A tryptophan on a helix of the Streptomyces immunity protein Imm1 is the most distinctive residue of the site examined here, which also takes in nearby strands and loops. The binder is a 118-residue nanobody, numbered sequentially along its chain rather than by an antibody scheme.

Target sequence: MRTELTDAAIADGTAGTVLQVRLEDWFEVQIITGHTSQCSPRPASPHPSQWDLAASAPVGFAGPYDTLQVGLVPPLSAPEGWPQPLPAHPRQDPYDTSAAIWFGQVPAAQLRELVRAHGGENAHQYPSDEDWAQPYE

Starting nanobody: QVQLQESGGGLVQAGGSLRLSCAASAADFSRYAMGWYRQAPGKERAAAAAAPGPGHTWAADSVKGRFTISRDNAKNTVYLQMNSLKPEDTAVYYCAAWRLGGPARLYWGQGTQVTVSS

Structure prediction before any mutation:
């Protein structure tokens, strides 16, 4: 079972870039940490502005993270016990995968549970011709 | 660009079966995850079943064991076999597609009505 991208995001963060994680069942999770994200600890901005979220770690903090901001690409939905979706998107369309449903301050353990429940991470972002040709159960 | 056209909806008695079809016009159909959503009167559109990639399908708990999604990539077609139908399955059923990899965009068909009489 692959969990390398998830483990790295928790341990070292994503440096403000959305990490796209394909699961073994081909669903998609997106992960982000950084000074503009709902994560804990939140690193300070190297270029502070009036739009920055409050920081709880210094500039350059990379991890480990206790919570992360996580996007679920429909029809993947949050398991029981997840935080409420972020209110910064009050009219998110759960049927529009171009607008993943974002959750703030998702505990690292809950993110790991989700990834494991879907069989771990896929090595590929999309199936090859060989993947489609293989007989599965 | 993907265009989707559903067919196979209609009126059926409770306990009966229907098979929905969705024809897709896409150059690279195998790069798309396919799904069926439904919208009952007065409710939000919700995912019923998905075929996100090879070897894997998903069904919502409310239809698990009764609905089976399948796809035929050679025919650019996805199916929903609906068995043991209940009146609460009455809804407009929509075929949906989203491209795997990169920024995703969801494409919809126009929908097909399924009505289950008691």
């Amino acid at each position: 079972m692959r969990t390398e991208l998830t483990d790295a995001a928790i341990a070292d963060g994503t440096a403000g870039t959305v990490l796209q994680v394909r699961l073994e069942d081909w669903f998609e999770v997106q992960i982000i940490t950084g000074h503009t994200s709902q994560c804990s600890p939140r690193p300070a901005s190297p270029h502070p502005s009036q739009w920055d979220l409050a920081a709880s770690a210094p500039v350059g903090f990379a991890g480990p993270y206790d919570t992360l901001q996580v996007g679920l690409v429909p029809p993947l939905s949050a398991p029981e016990g997840w935080p409420q979706p972020l209110p910064a998107h009050p009219r998110q369309d759960p049927y529009d995968t171009s607008a993943a449903i974002w959750f703030g301050q998702v505990p690292a353990a809950q993110l790991r549970e989700l990834v494991r429940a879907h069989g771990g991470e896929n090595a590929h972002q999309y199936p090859s011709d060989e993947d489609w040709a293989q007989p599965y159960e | 660009q993907v265009q989707l056209q559903e067919s196979g909806g209609g009126l059926v008695q409770a306990g009966g079966s229907l098979r929905l079809s969705c024809a897709a016009s896409a150059a690279d159909f195998s790069r798309y995850a396919m799904g069926w959503y439904r919208q009952a009167p007065g409710k939000e559109r919700a995912a019923a079943a998905a075929a996100p990639g090879p070897g894997h399908t998903w069904a919502a708990d409310s239809v698990k064991g009764r609905f089976t999604i399948s796809r035929d990539n050679a025919k650019n077609t996805v199916y929903l076999q609906m068995n043991s139908l209940k009146p609460e399955d009455t809804a407009v059923y929509y075929c949906a597609a989203w491209r795997l990899g990169g920024p995703a965009r969801l494409y919809w068909g126009q929908g097909t009505q399924v009505t289950v009489s008691s």

All structures are computed, and the effect of each replacement is inferred from how a model rates the interface, not from measurement. In the starting complex, the target's Trp132 lies against binder Ser30, Pro54, Arg71 and Asn73. Each mutant is compared with the parent, meaning the best design so far.

## Mutant 1: P54E

Binder Pro54, in CDR2, rests against target Trp26, Pro127, Asp131 and Trp132. With glutamate here, the nanobody is predicted to bind far more weakly. No reliable binding arrangement emerges. The replacement probably costs a rigid, nonpolar contact while bringing negative charge close to Asp131.

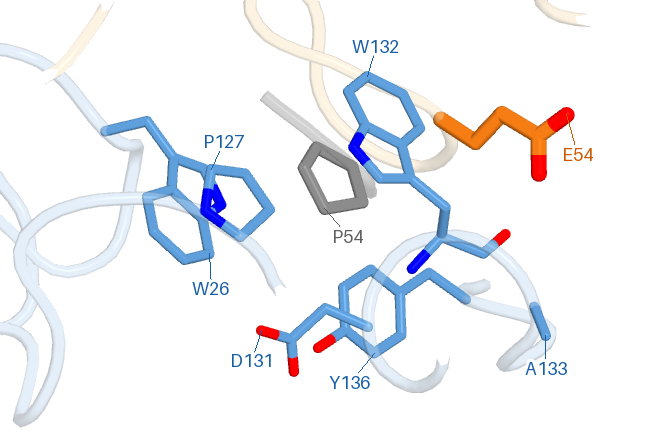
P54E laid onto the parent's pose near Trp26, Pro127, Asp131 and Trp132, with the old side chain gray, the new one orange and target residues blue. The close-ups each come from a single predicted structure, whose polar contacts are dashed; the text goes by what most predictions agree on, which may be fewer bonds.

## Mutant 2: G55R

Gly55 of CDR2 only grazes target Tyr136. The predicted effect of arginine is neutral, and the parent stays. Arg55 hydrogen-bonds to the target's Asp131 backbone and touches Gln134, Pro135 and Tyr136, but binder Ala47 and Trp98 lose contact with target Pro75. Gains and losses may cancel.

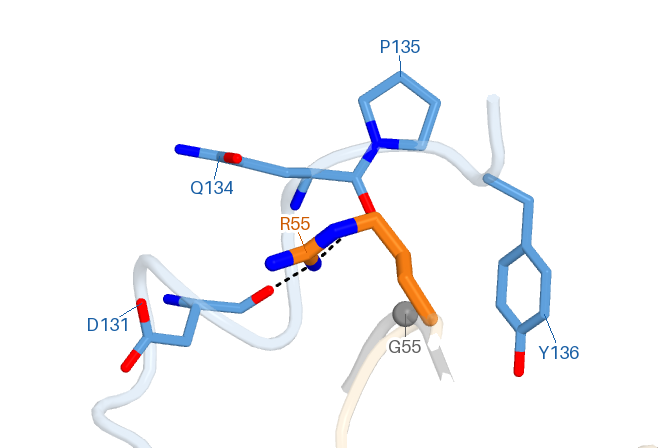
G55R with target Asp131, Gln134, Pro135 and Tyr136.

## Mutant 3: A50E

Ala50, also in CDR2, makes marginal contact with target Pro75. Glutamate makes the modelled interaction much weaker. The complex cannot be placed with confidence, plausibly because a larger, charged group fits poorly beside the nonpolar proline ring.

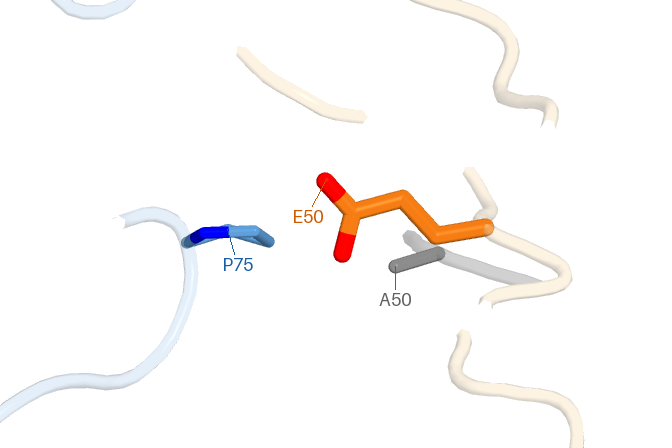
A50E beside target Pro75.

## Mutant 4: H56N

His56 of CDR2 hydrogen-bonds to the backbone of target Glu24 and lies against Asp25. The asparagine mutant is predicted to bind far worse. It has no dependable pose. Although asparagine can also form hydrogen bonds, it may lack the reach and flat surface that histidine offers this loop.

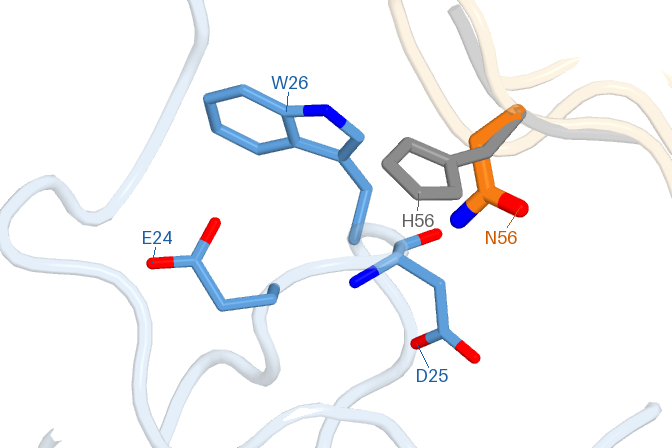
H56N laid onto the parent's pose, with target Glu24, Asp25 and Trp26.

## Mutant 5: P52I

Pro52 of CDR2 sits against the target's Trp26 and Phe27. The predicted effect of isoleucine is negative. Its pose is uncertain, but both residues are nonpolar, which suggests that proline's compact shape or its restraint on the backbone matters.

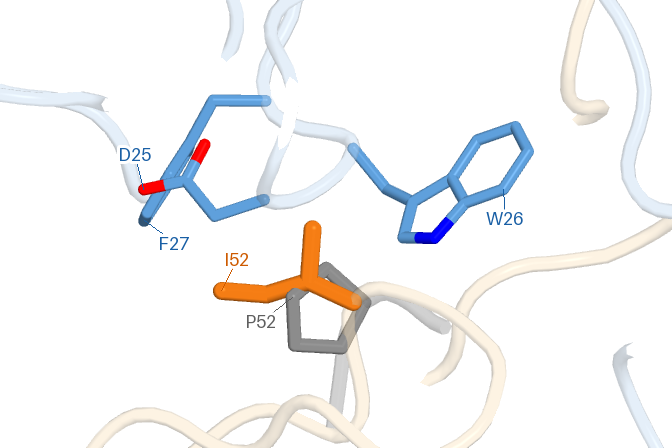
P52I with target Asp25, Trp26 and Phe27.

## Mutant 6: W98H

Trp98, in CDR3, contacts target Pro75. With histidine, the nanobody is predicted to bind more tightly, and this mutant becomes the parent. His98 only brushes target Arg22, Glu28 and Val73, while binder Trp58 now reaches Pro75. The smaller, more polar ring may suit the charged neighbours and let the surfaces settle together.

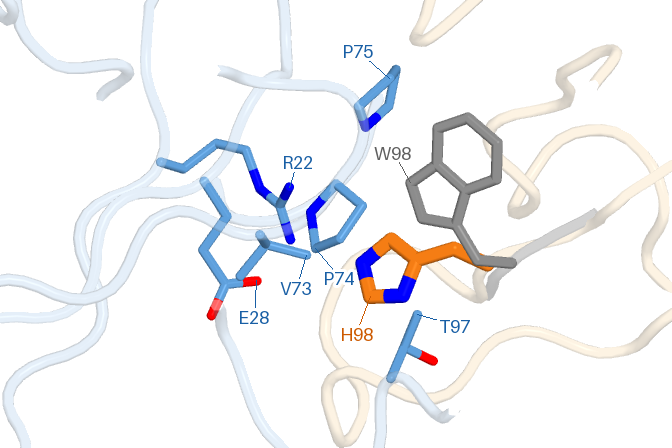
W98H among target Arg22, Glu28, Val73 and Pro75.

## Mutant 7: R31K

Arg31 of CDR1 lies against target Tyr126. Lysine keeps the charge, and the modelled interaction gets weaker. Lys31 still touches Tyr126, so the contacts do not explain the loss. Arginine's flat guanidinium group may make the better partner for an aromatic ring.

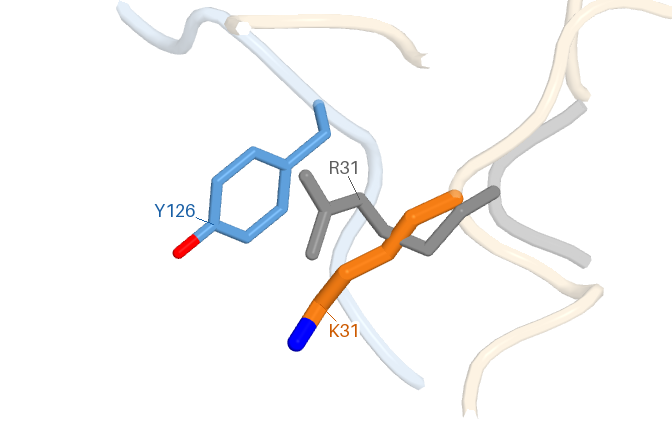
R31K beside target Tyr126.

## Mutant 8: L106Y

In the current parent, Leu106 of CDR3 hydrogen-bonds through its backbone to target Thr97. The tyrosine mutant is predicted to bind better and is carried forward along with W98H. Tyr106 rests against Thr97 and hydrogen-bonds to the target's Pro74 backbone. Elsewhere, the backbone of binder Pro54 gains a hydrogen bond to target Trp26. The larger ring probably bridges the space between two target loops more fully.

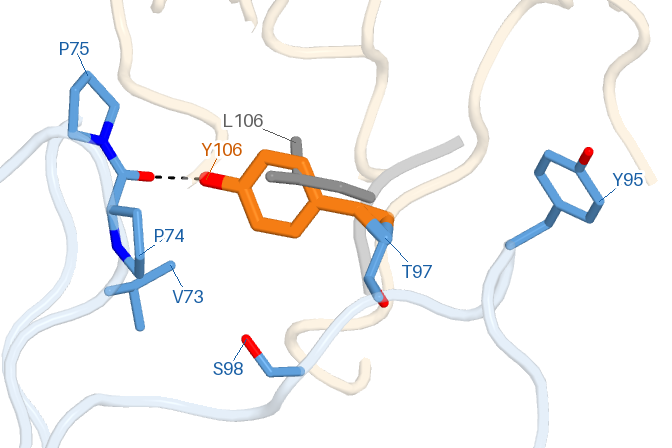
L106Y with target Val73, Pro74, Tyr95 and Thr97.

## Mutant 9: A50V

Binder Ala50 is now in full contact with target Pro75. For valine, the predicted effect is negative. Val50 touches the same proline and adds no new partner. Together with A50E, this suggests that there is little room for more than a methyl group, whatever the polarity.

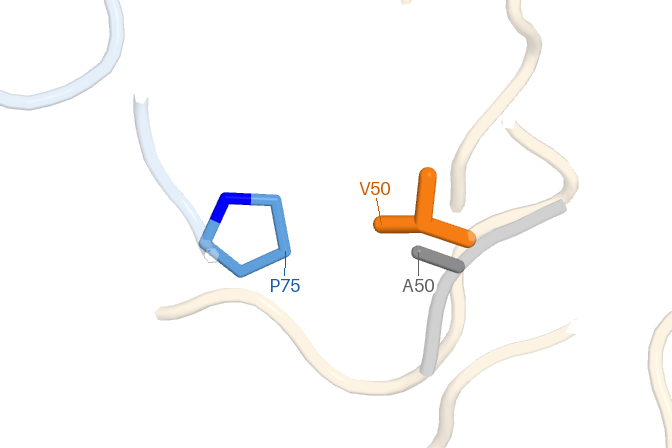
A50V beside target Pro75.

## Mutant 10: G101K

Gly101 of CDR3 lightly touches target Arg22, Gln125 and Tyr126. The lysine mutant is predicted to bind more weakly. This is despite new contacts: Lys101 meets Tyr126, and the backbone of binder Leu100 hydrogen-bonds to Arg22. Positive charge near Arg22, or the loss of glycine's flexibility, could outweigh them.

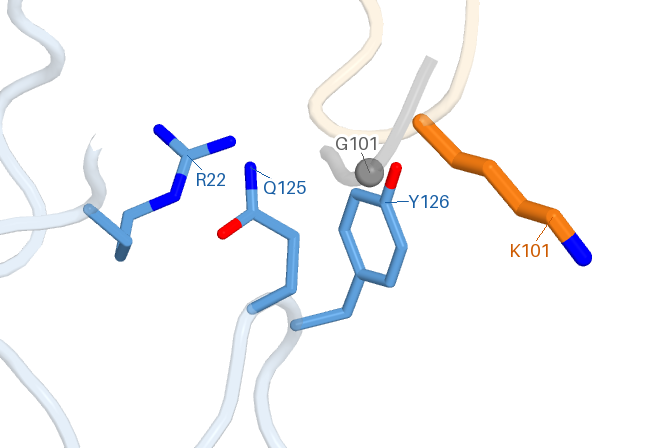
G101K with target Arg22, Gln125 and Tyr126.

## Mutant 11: Y106S

Binder Tyr106 contacts target Thr97 and hydrogen-bonds to the Pro74 backbone. The modelled interaction gets weaker with serine. Ser106 merely skims target Ala99, and other contacts shift: binder Ala50 gains Phe27, His98 gains Pro74 and Pro75, and Trp58 loses Pro75. A hydroxyl on so short a side chain apparently cannot stand in for the ring.

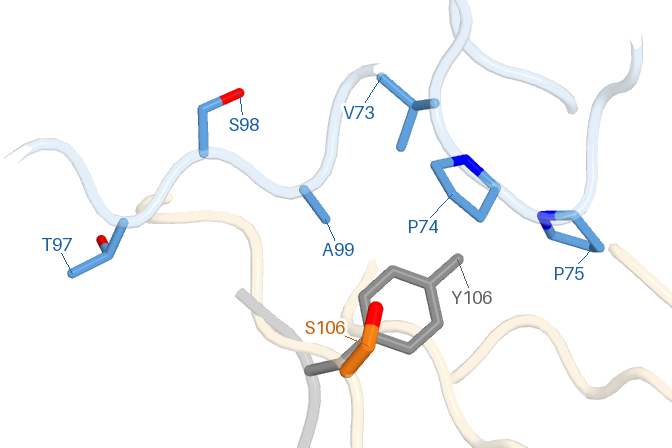
Y106S with target Pro74, Thr97 and Ala99.

## Mutant 12: G53N

Gly53 lies between the two CDR2 prolines, just within reach of target Trp26 and Trp132. Asparagine has a strongly negative predicted effect. No trustworthy complex results. The turn may need a backbone shape that glycine adopts most easily, or it may have no space for a side chain.

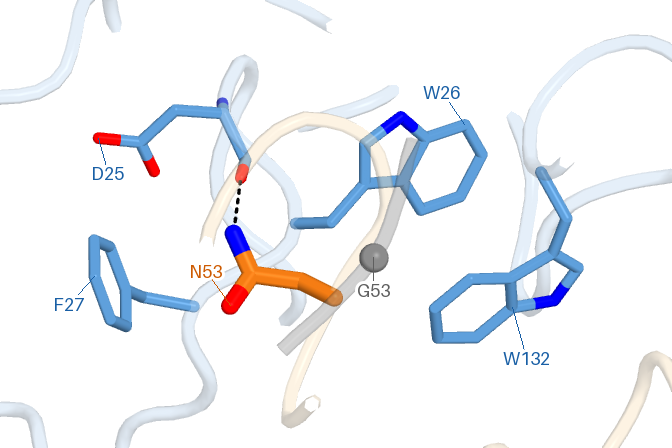
G53N near target Trp26, Phe27 and Trp132.

## Mutant 13: Y106F

Phenylalanine keeps the ring of binder Tyr106, which touches target Thr97, and removes the hydroxyl, the likely donor to the Pro74 backbone. The mutant is predicted to bind more tightly and becomes the parent. Phe106 nestles against target Val73, Pro74 and Ala99. Because both rings outdo leucine and serine, the earlier gain probably came from aromatic bulk rather than the hydrogen bond, and this nonpolar patch seems to prefer the plain ring.

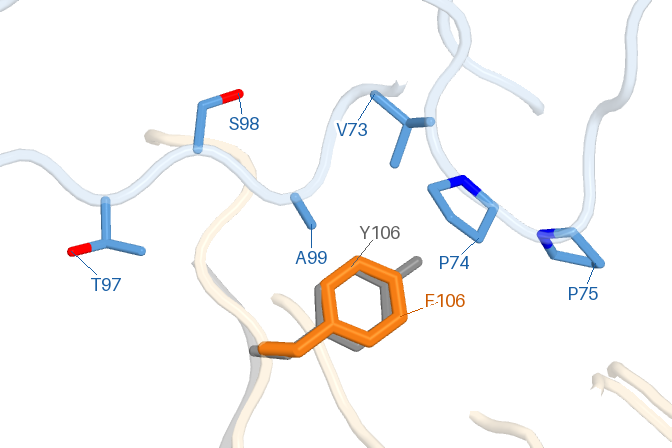
Y106F with target Val73, Pro74, Thr97 and Ala99.

## Mutant 14: L100V

Leu100 of CDR3 contacts target Arg22, Tyr126 and Pro127. Shortened to valine, it yields a nanobody predicted to bind far worse. Val100 keeps all three partners, but the backbone hydrogen bond between binder Gly101 and target Gln125 disappears. Valine branches closer to the backbone and may shift the loop out of position.

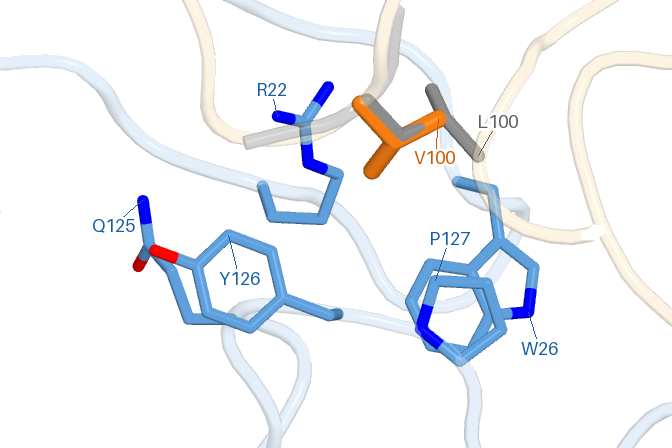
L100V with target Arg22, Gln125, Tyr126 and Pro127.

## Mutant 15: G53W

Tryptophan replaces binder Gly53, which has only glancing contact with target Trp26 and Trp132. The modelled interaction gets much weaker. The binding geometry is unresolved, and crowding or distortion of the CDR2 turn is a likely cause.

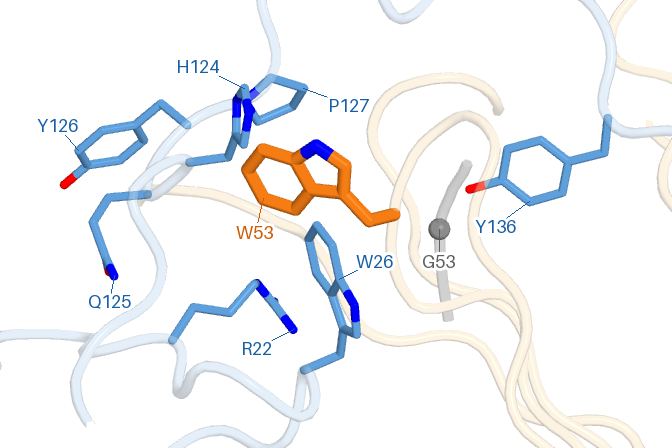
G53W near target Arg22, Trp26, Tyr126 and Pro127.

## Mutant 16: R31N

Binder Arg31, which flanks target Tyr126, is exchanged for a short, neutral amide. The mutant is predicted to bind worse. Asn31 still touches Tyr126 and binder Arg99 gains a hydrogen bond to it, but Leu100 loses that tyrosine and Gly101 loses its backbone bond to target Gln125. Given the lysine result, arginine's shape seems to count as well as any charge, perhaps by steadying Tyr126 against CDR3.

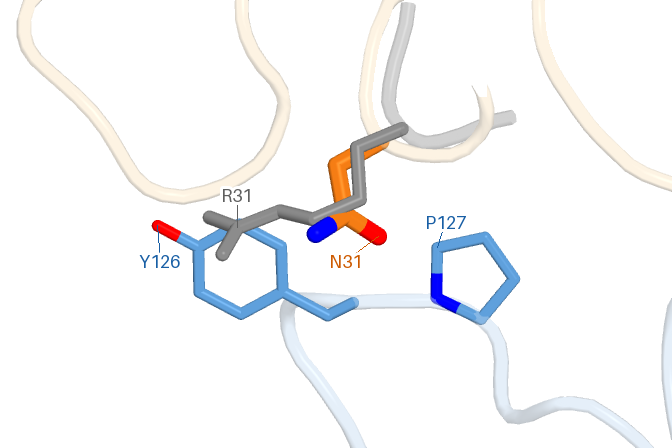
R31N with target Tyr126 and Pro127.

## Mutant 17: G53I

Isoleucine puts a branched, nonpolar group at binder Gly53, on the fringe of target Trp26 and Trp132. The predicted effect is strongly negative. Again no credible pose is found. Polar, aromatic and aliphatic replacements all fare alike, which points to a need for glycine itself.

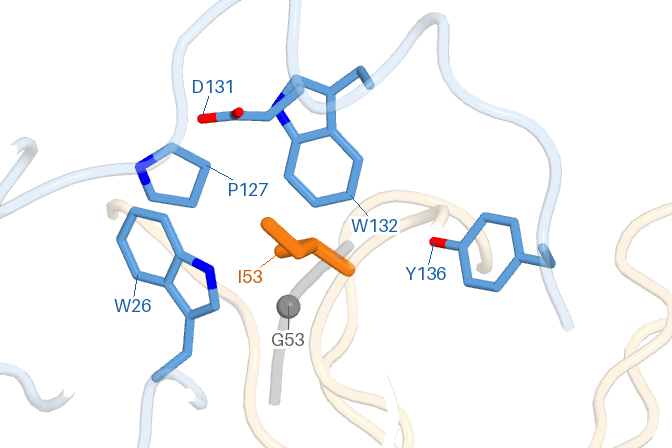
G53I near target Trp26, Pro127 and Trp132.

## What the target wants

The best design is mutant 13, which differs from the start by W98H+L106F. It is predicted to bind far better than the starting nanobody, and its interface is modelled with confidence.

Final nanobody: QVQLQESGGGLVQAGGSLRLSCAASAADFSRYAMGWYRQAPGKERAAAAAAPGPGHTWAADSVKGRFTISRDNAKNTVYLQMNSLKPEDTAVYYCAAHRLGGPARFYWGQGTQVTVSS

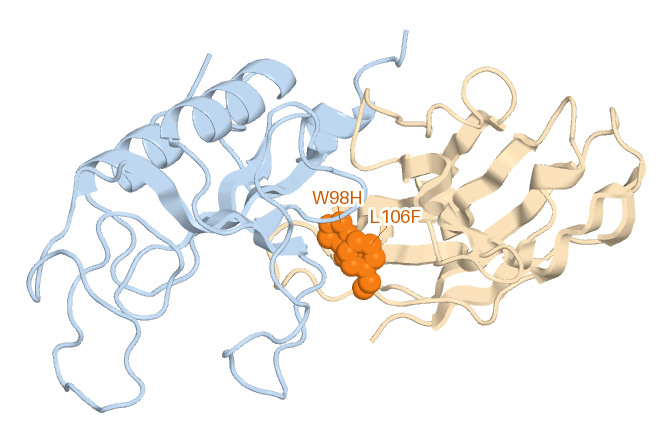
The final complex, with the target pale blue, the binder pale orange and the side chains that differ from the start as orange spheres.

Against the target's Trp26, Phe27 and Trp132, the predictions favor an intact Pro52, Gly53 and Pro54 turn in CDR2, with His56 beside target Asp25. Binder Ser30, Arg71 and Asn73 also surround Trp132, and Trp58 covers Phe27 and Pro75, although none of these four was varied.

Around target Tyr126, they favor arginine at binder position 31, leucine at 100 and glycine at 101, whose backbone pairs with Gln125. Along the target's Val73 to Pro75 loop, they favor a small alanine at binder position 50, histidine over tryptophan at 98, and a nonpolar aromatic ring at 106, where phenylalanine also reaches target Ala99.

The changes to avoid, by the same predictions, are side chains at binder position 53, extra bulk at 50, glutamate at 54, lysine at 101 and shorter residues at 31, 100 or 106. Additional contacts alone, as with arginine at 55, do not ensure tighter predicted binding.